Scientist: The target is an adhesion biosynthesis transcriptional regulator from Pseudomonadaceae, possibly just one domain of it: MADAPLLKPGEVDSEHFALLLSDTKTSGEKVIAALHDHLVGGLSAKEATDKYGVTPSQFYNRLKGINDKHAFVFNISKFYR

The starting binder is an antibody Fv: VH: QVQLQESGPGLVKPSETLSLTCTVSGFSVGDHHLHWVRQAPGKGLEWLGVIRKDGDTYYNTPFTSRLTISVDTSKNQFSLKLSSVTAADTAVYYCARSAYLALDHWGQGTLVTVSS VL: EIVLTQSPDFQSVTPKEKVTITCRASQSLLPNLHWYQQKPDQSPKLLIKHISESASGIPSRFSGSGSGTDFTLTINSLEAEDAATYYCQQSYSAIWTFGQGTKLEIK

Computed backbone of the complex, before any changes:
Amino acid sequence: MADAPLLKPGEVDSEHFALLLSDTKTSGEKVIAALHDHLVGGLSAKEATDKYGVTPSQFYNRLKGINDKHAFVFNISKFYR
Amino acid sequence: QVQLQESGPGLVKPSETLSLTCTVSGFSVGDHHLHWVRQAPGKGLEWLGVIRKDGDTYYNTPFTSRLTISVDTSKNQFSLKLSSVTAADTAVYYCARSAYLALDHWGQGTLVTVSS
Amino acid sequence: EIVLTQSPDFQSVTPKEKVTITCRASQSLLPNLHWYQQKPDQSPKLLIKHISESASGIPSRFSGSGSGTDFTLTINSLEAEDAATYYCQQSYSAIWTFGQGTKLEIK
Repeated sequence: MADAPLLKPGEVDSEHFALLLSDTKTSGEKVIAALHDHLVGGLSAKEATDKYGVTPSQFYNRLKGINDKHAFVFNISKFYR
Repeated sequence: QVQLQESGPGLVKPSETLSLTCTVSGFSVGDHHLHWVRQAPGKGLEWLGVIRKDGDTYYNTPFTSRLTISVDTSKNQFSLKLSSVTAADTAVYYCARSAYLALDHWGQGTLVTVSS
Repeated sequence: EIVLTQSPDFQSVTPKEKVTITCRASQSLLPNLHWYQQKPDQSPKLLIKHISESASGIPSRFSGSGSGTDFTLTINSLEAEDAATYYCQQSYSAIWTFGQGTKLEIK
């Protein structure tokens, strides 16, 4: 099986980011903002976590979840094109 | 401390390429996202584009075919080239940097006039 | 494209009064909305970043507030040196935009 490419920081479209979050019950408005600044705005993970005062653990755990959903959608999408 | 300074010709002929350089001190061009902003006489601010520290560029929609932003790390400079200029491109051009996605330092600005 | 619409375009104000300038975004923004001051013949200067966070060296009479699509810059007890044009700006999307500006003059 081909592995899905990871989301490239700074290159994610805002609507794409919003769709990847659409069914999550993330409680952390700050963690969402840090992920958006990282994936869309192009800040490093350190810059984004420092800006909002979130821990690296919170950030990377949530980032993994977003990357996992992206990979799922990427791999299944070939059956809908 | 942190300083940005625009330089280049103040007069450019129509259809030619406007070329500006921003020389920075107090930080490395490799450590920040670097922007160009312009202001036509008596008008508001217009964001032109950015070169991010990873080298990716994003240009405002009207300029995507005419604008090039590049960096020279060895000279601690970044530049703007705007091709096929018209009188509508007459403006004060600012270079700026961002930190945490806010434009925290700006150059003094340089007036570029497009006239035959 | 995210459009920022400021109100008013122009305001003539008396010193020591409270001034409110608004910025409305065409879509919801996270806290990536900023305010700049530009005095005549000068470069813009960052005043307020991330909706409400004062930039370094900015007097406490300047404050920002808002959320979603509606944002406000407030100047409590205006001083004569505050005569300038004020711009909001978003860095939420990859393509950044400014509001059209609000010019303040002193009566």

Where do they meet?

Colleague: At a target loop around G10, a helical face bearing H36, D37 and V40, and the following turn and helix through E47, K51 and Y52. Target residues have no prefix, while H: and L: mark the binder's heavy and light chains, each numbered sequentially. All the structures and binding outcomes here are computed, not measured.

Scientist: H:Y100 rests against E47 and K51, and its backbone hydrogen-bonds to K51. Does H:Y100→V impair binding?

Colleague: Yes, predicted binding is severely impaired, so tyrosine stays. No reliable pose emerges. A short, branched valine may offer too little to replace the ring's packing.

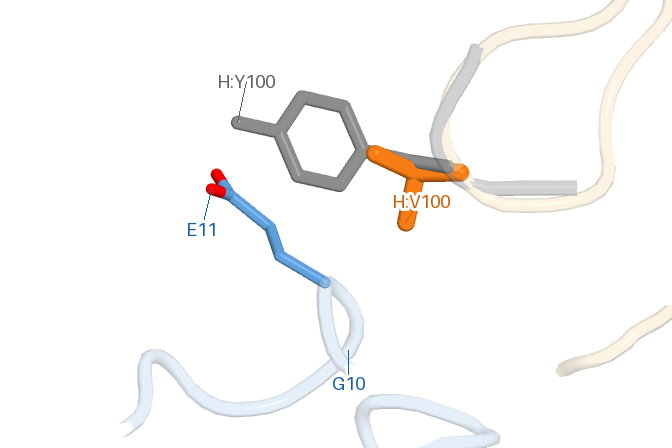
H:Y100→V near G10 and E11, with the old binder overlaid on the new pose, the old side chain gray, the new one orange and target residues blue. Each close-up shows one of several predicted models, with close polar atoms joined by dashes; only those that persist from model to model count as bonds in the text.

Scientist: Would H:Y100→H, keeping a ring beside E47 and K51, hurt how the binder sticks?

Colleague: Yes, it's predicted to hurt, though less than valine, and is dropped. The pose is again uncertain, but the smaller, more polar ring may be only a partial substitute.

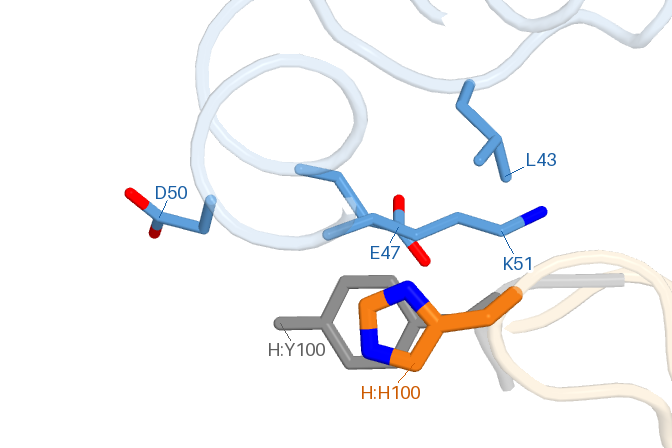
H:Y100→H with L43, E47, D50 and K51.

Scientist: L:Y92 lies against S14 and H36. How does L:Y92→L affect recognition?

Colleague: Predicted recognition suffers badly, so the start remains the working design. The binder has no dependable placement. Leucine is hydrophobic, but perhaps cannot match a flat aromatic face against H36.

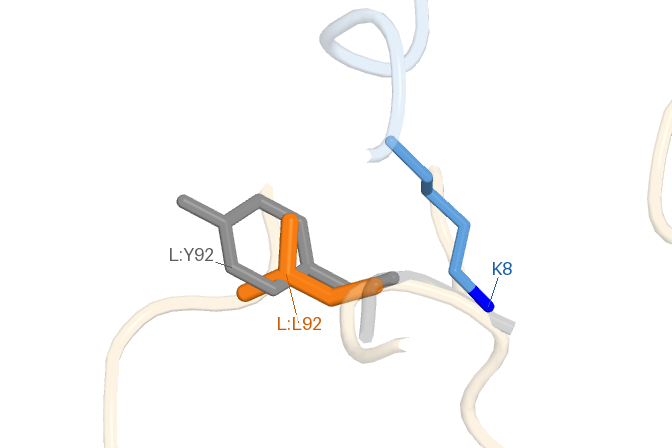
L:Y92→L near K8, with the old binder overlaid on the new pose.

Scientist: L:P31 touches Y52. Does L:P31→Y impair binding?

Colleague: No, it improves predicted binding and enters the working design. Tyrosine keeps the Y52 contact and also reaches E29 and A33. The larger side chain probably helps by spanning two helical stretches of the target.

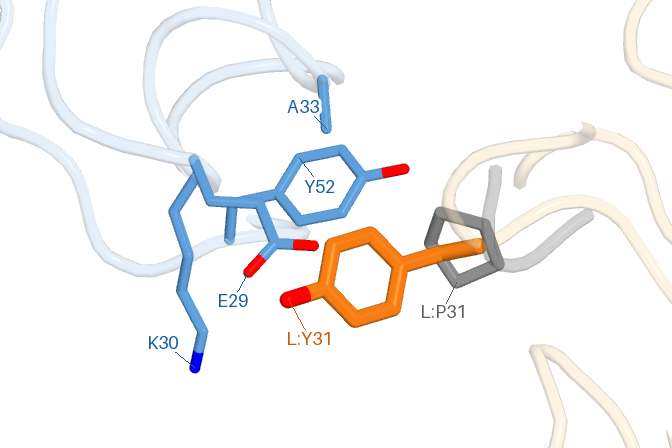
L:P31→Y with E29, K30, A33 and Y52.

Scientist: H:R52 hydrogen-bonds to the backbone of G10 and V40 and leans on G41. Would H:R52→H hurt?

Colleague: Yes, it's predicted to hurt, so arginine stays. Histidine only grazes G10, G41 and G42. It seems too short to bridge the backbone groups that arginine reaches with its several hydrogen-bond donors.

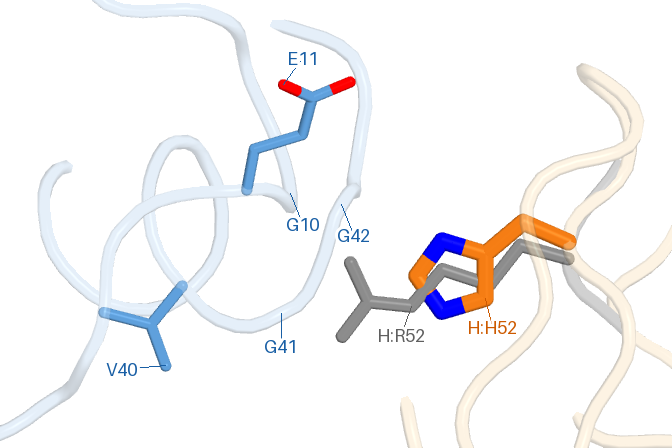
H:R52→H with G10, E11, V40, G41 and G42.

Scientist: At that same bridge between G10 and V40, what does H:R52→Q do to recognition?

Colleague: Recognition is expected to suffer greatly, and arginine is retained. No trustworthy pose results. Glutamine can donate hydrogen bonds, but like histidine it lacks arginine's reach and dependable positive charge, either of which may matter.

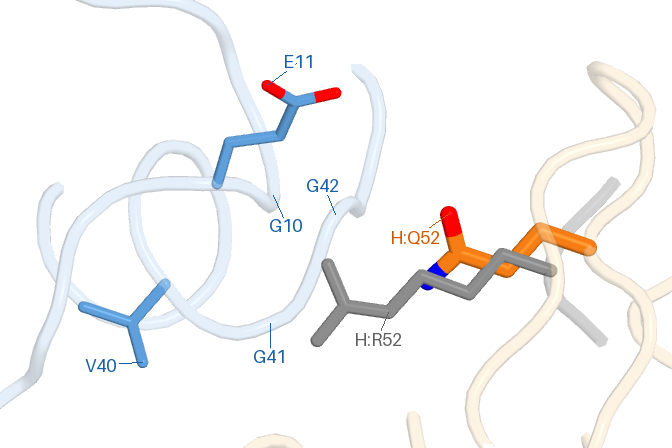
H:R52→Q with G10, E11, V40, G41 and G42.

Scientist: L:H50 both hydrogen-bonds to K51 and presses against it. Does L:H50→N impair binding?

Colleague: No, modelled binding improves, and the substitution is carried forward. Asparagine keeps the hydrogen bond without the packing, while L:N32 loses its own bond to K51. A compact, neutral acceptor may suit lysine, but these contacts don't explain the gain.

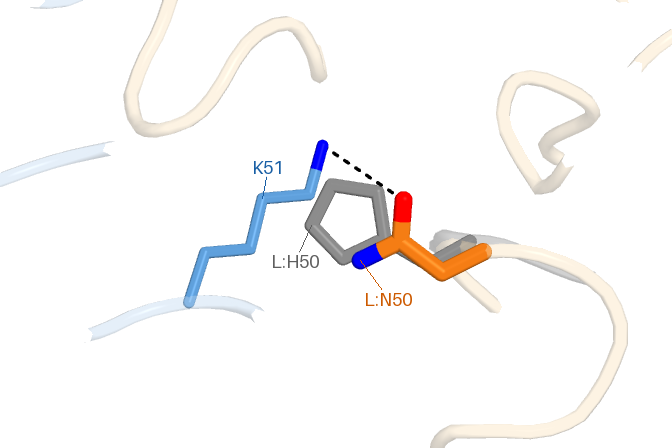
L:H50→N beside K51.

Scientist: Would H:Y100→R, replacing the ring against E47 and K51, hurt how the binder sticks?

Colleague: Yes, it's predicted to hurt a great deal, so the working design is unchanged. Arginine preserves the backbone bond and packing with K51 but loses E47. Putting a positive charge beside the lysine is a likely cost.

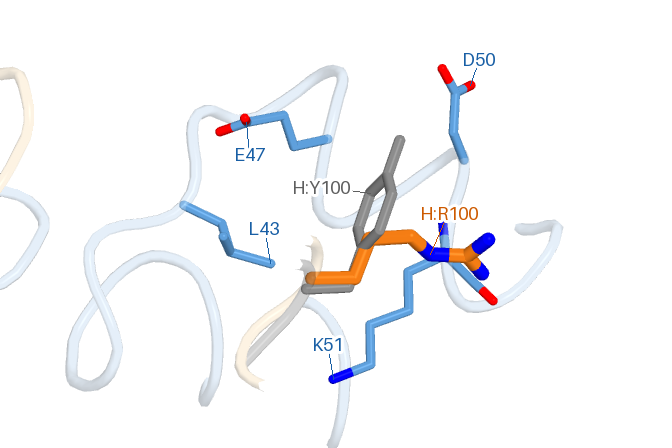
H:Y100→R with L43, E47, D50 and K51.

Scientist: L:Y31 now covers E29, K30, A33 and Y52. Can you help me understand the effect of L:Y31→A?

Colleague: Recognition suffers in the prediction, so tyrosine stays. Alanine merely brushes Y52. Together with the proline comparison, this suggests that the patch rewards a side chain large enough to cover it.

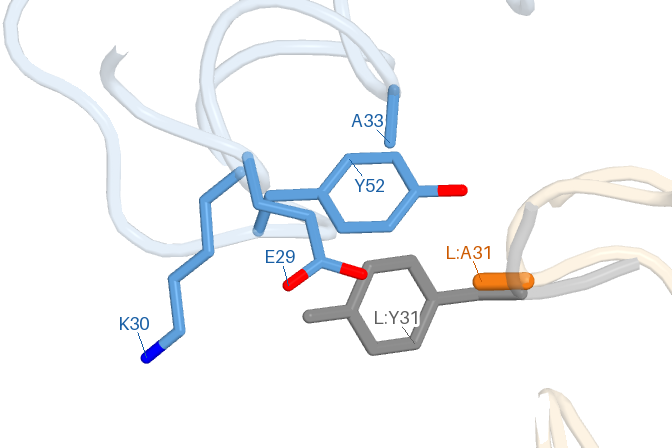
L:Y31→A with E29, K30, A33 and Y52.

Scientist: H:D56 sits near E11, another negative charge. Does H:D56→G impair binding?

Colleague: No, predicted binding is left about the same, and the working design keeps aspartate. Glycine makes no lasting contact with the target. Any repulsion it removes may be mild, or offset by a more flexible loop.

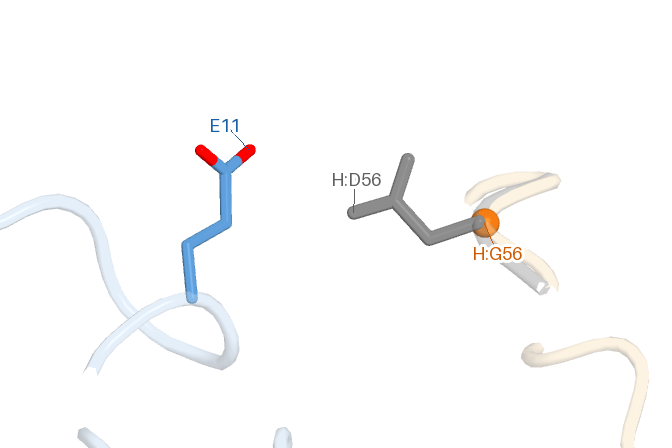
H:D56→G beside E11.

Scientist: L:Y92 now has a backbone hydrogen bond to H36, besides lying against it and S14. Would L:Y92→L hurt in this setting?

Colleague: Yes, it's again predicted to hurt badly and is set aside. The pose is unresolved, as before. The substitutions adopted since then apparently cannot make up for losing this ring.

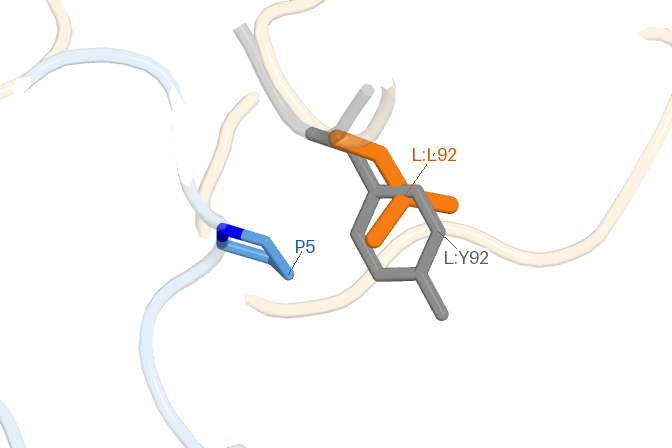
L:Y92→L near P5, with the old binder overlaid on the new pose.

Scientist: L:A94 makes only glancing contact with V40. How does L:A94→H affect recognition?

Colleague: Predicted recognition improves, and histidine joins the working design. It hydrogen-bonds to the backbone of G10, V12 and V40 and nestles against E11, V12 and V40. H:R52 also gains packing with G10 and a bond to the G41 backbone. Histidine probably fills a gap where exposed backbone offers polar partners.

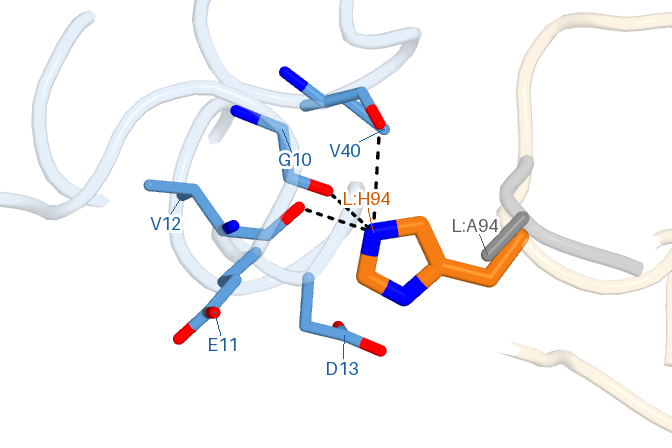
L:A94→H with G10, E11, V12, D13 and V40.

Scientist: H:Y58 also hydrogen-bonds to the G10 backbone. Does H:Y58→A impair binding?

Colleague: Yes, computed binding is greatly impaired, so this step is not kept. Alanine has no stable contact, and H:R52 loses its bonds to V40 and G41 along with its G41 packing. The tyrosine may therefore both grip the target and position the arginine.

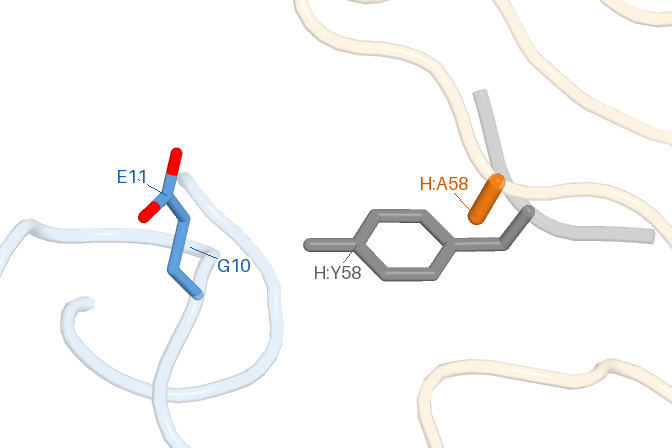
H:Y58→A with G10 and E11.

Scientist: Would H:Y100→E hurt, putting an acid where the ring meets E47 and K51?

Colleague: No, the prediction shows no real effect, and tyrosine stays. Glutamate keeps the backbone bond and packing with K51, just as arginine does, so charge probably separates their outcomes. Attraction to K51 may repay the lost E47 packing in a way valine and histidine cannot, though those steps start from a different working design.

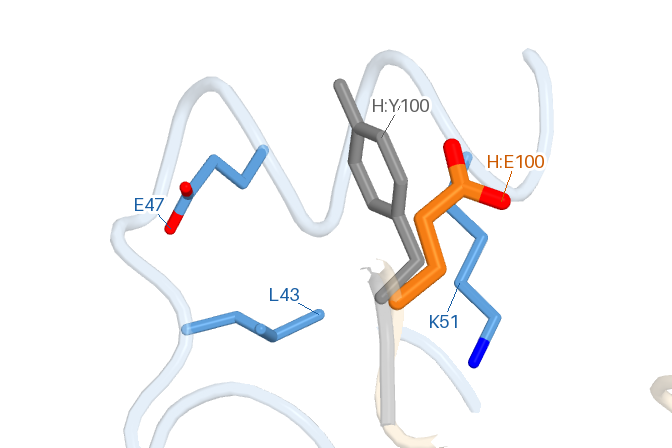
H:Y100→E with L43, E47 and K51.

Scientist: L:N32 hydrogen-bonds to D37. What is the effect of L:N32→Y on recognition?

Colleague: Predicted recognition suffers severely, so asparagine remains. Tyrosine bonds to the backbone of A33 and D37 and to the side chains of H36 and D37, also packing against the latter pair. Yet L:N50 loses its K51 bond, L:Y31 its K30 contact and H:R52 its G10 packing. The added bulk may gain local contacts by pushing the wider interface out of place.

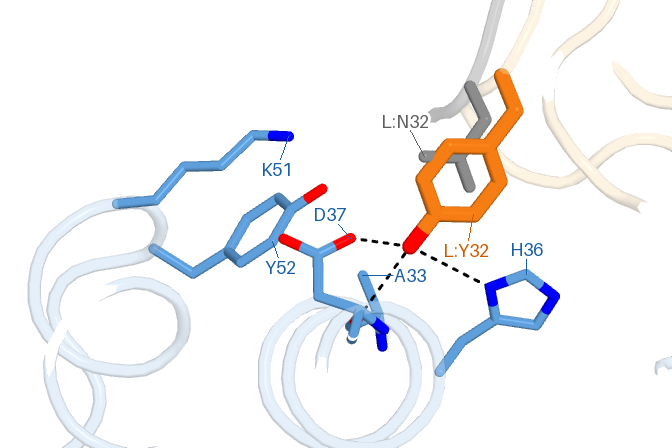
L:N32→Y with A33, H36, D37, K51 and Y52.

Scientist: H:H33 rests on G42. Does H:H33→S impair binding?

Colleague: No, binding is predicted to be essentially intact, and the working design keeps histidine. Serine has no persistent contact, and H:R52 loses its G41 packing, which suggests that those contacts contribute little.

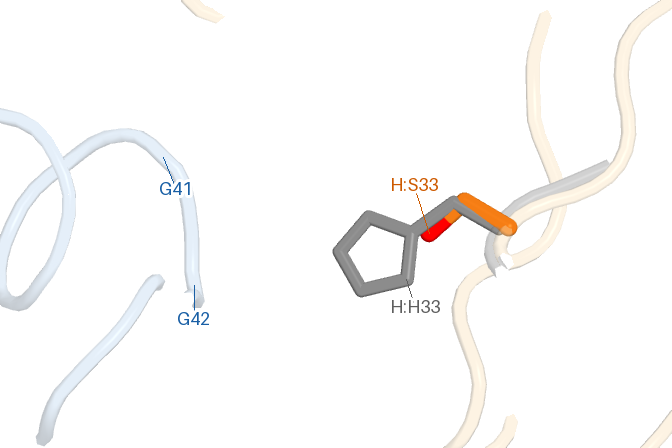
H:H33→S with G41 and G42.

Scientist: Which design ranks highest overall?

Colleague: The one carrying L:P31→Y + L:H50→N + L:A94→H, with a confidently modelled interface and far better predicted binding than the start: VH: QVQLQESGPGLVKPSETLSLTCTVSGFSVGDHHLHWVRQAPGKGLEWLGVIRKDGDTYYNTPFTSRLTISVDTSKNQFSLKLSSVTAADTAVYYCARSAYLALDHWGQGTLVTVSS VL: EIVLTQSPDFQSVTPKEKVTITCRASQSLLYNLHWYQQKPDQSPKLLIKNISESASGIPSRFSGSGSGTDFTLTINSLEAEDAATYYCQQSYSHIWTFGQGTKLEIK

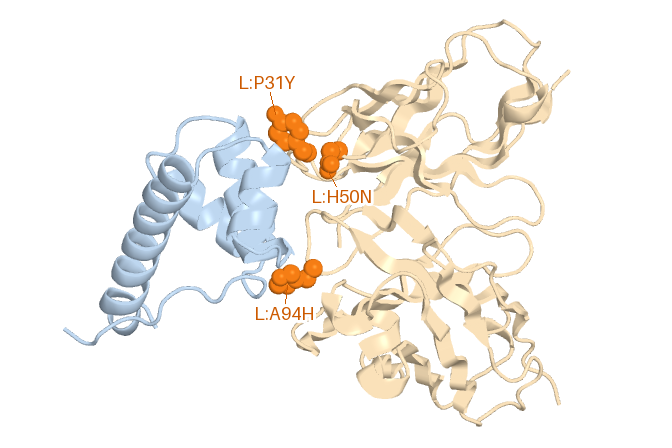
The whole final complex, with the target pale blue, the binder pale orange and the side chains that differ from the start as orange spheres.

Scientist: So what does this target want from a binder?

Colleague: The predictions favor side chains that reach and hydrogen-bond to the exposed backbone around G10, V12, V40 and G41, as H:R52, H:Y58 and L:H94 do. On the helices they favor broad aromatic rings, with L:Y31 spanning E29, K30, A33 and Y52, and L:Y92 against S14 and H36. Compact polar residues suit D37 and K51, which pair with L:N32 and L:N50. Beside K51, H:Y100 can give way to glutamate, while H:H33 tolerates serine and H:D56 glycine.

They disfavor arginine, valine or histidine in place of H:Y100, shortening H:R52, and removing the rings of H:Y58, L:Y31 or L:Y92. They also argue against tyrosine's bulk at L:N32, where extra local contacts come with losses elsewhere in the interface.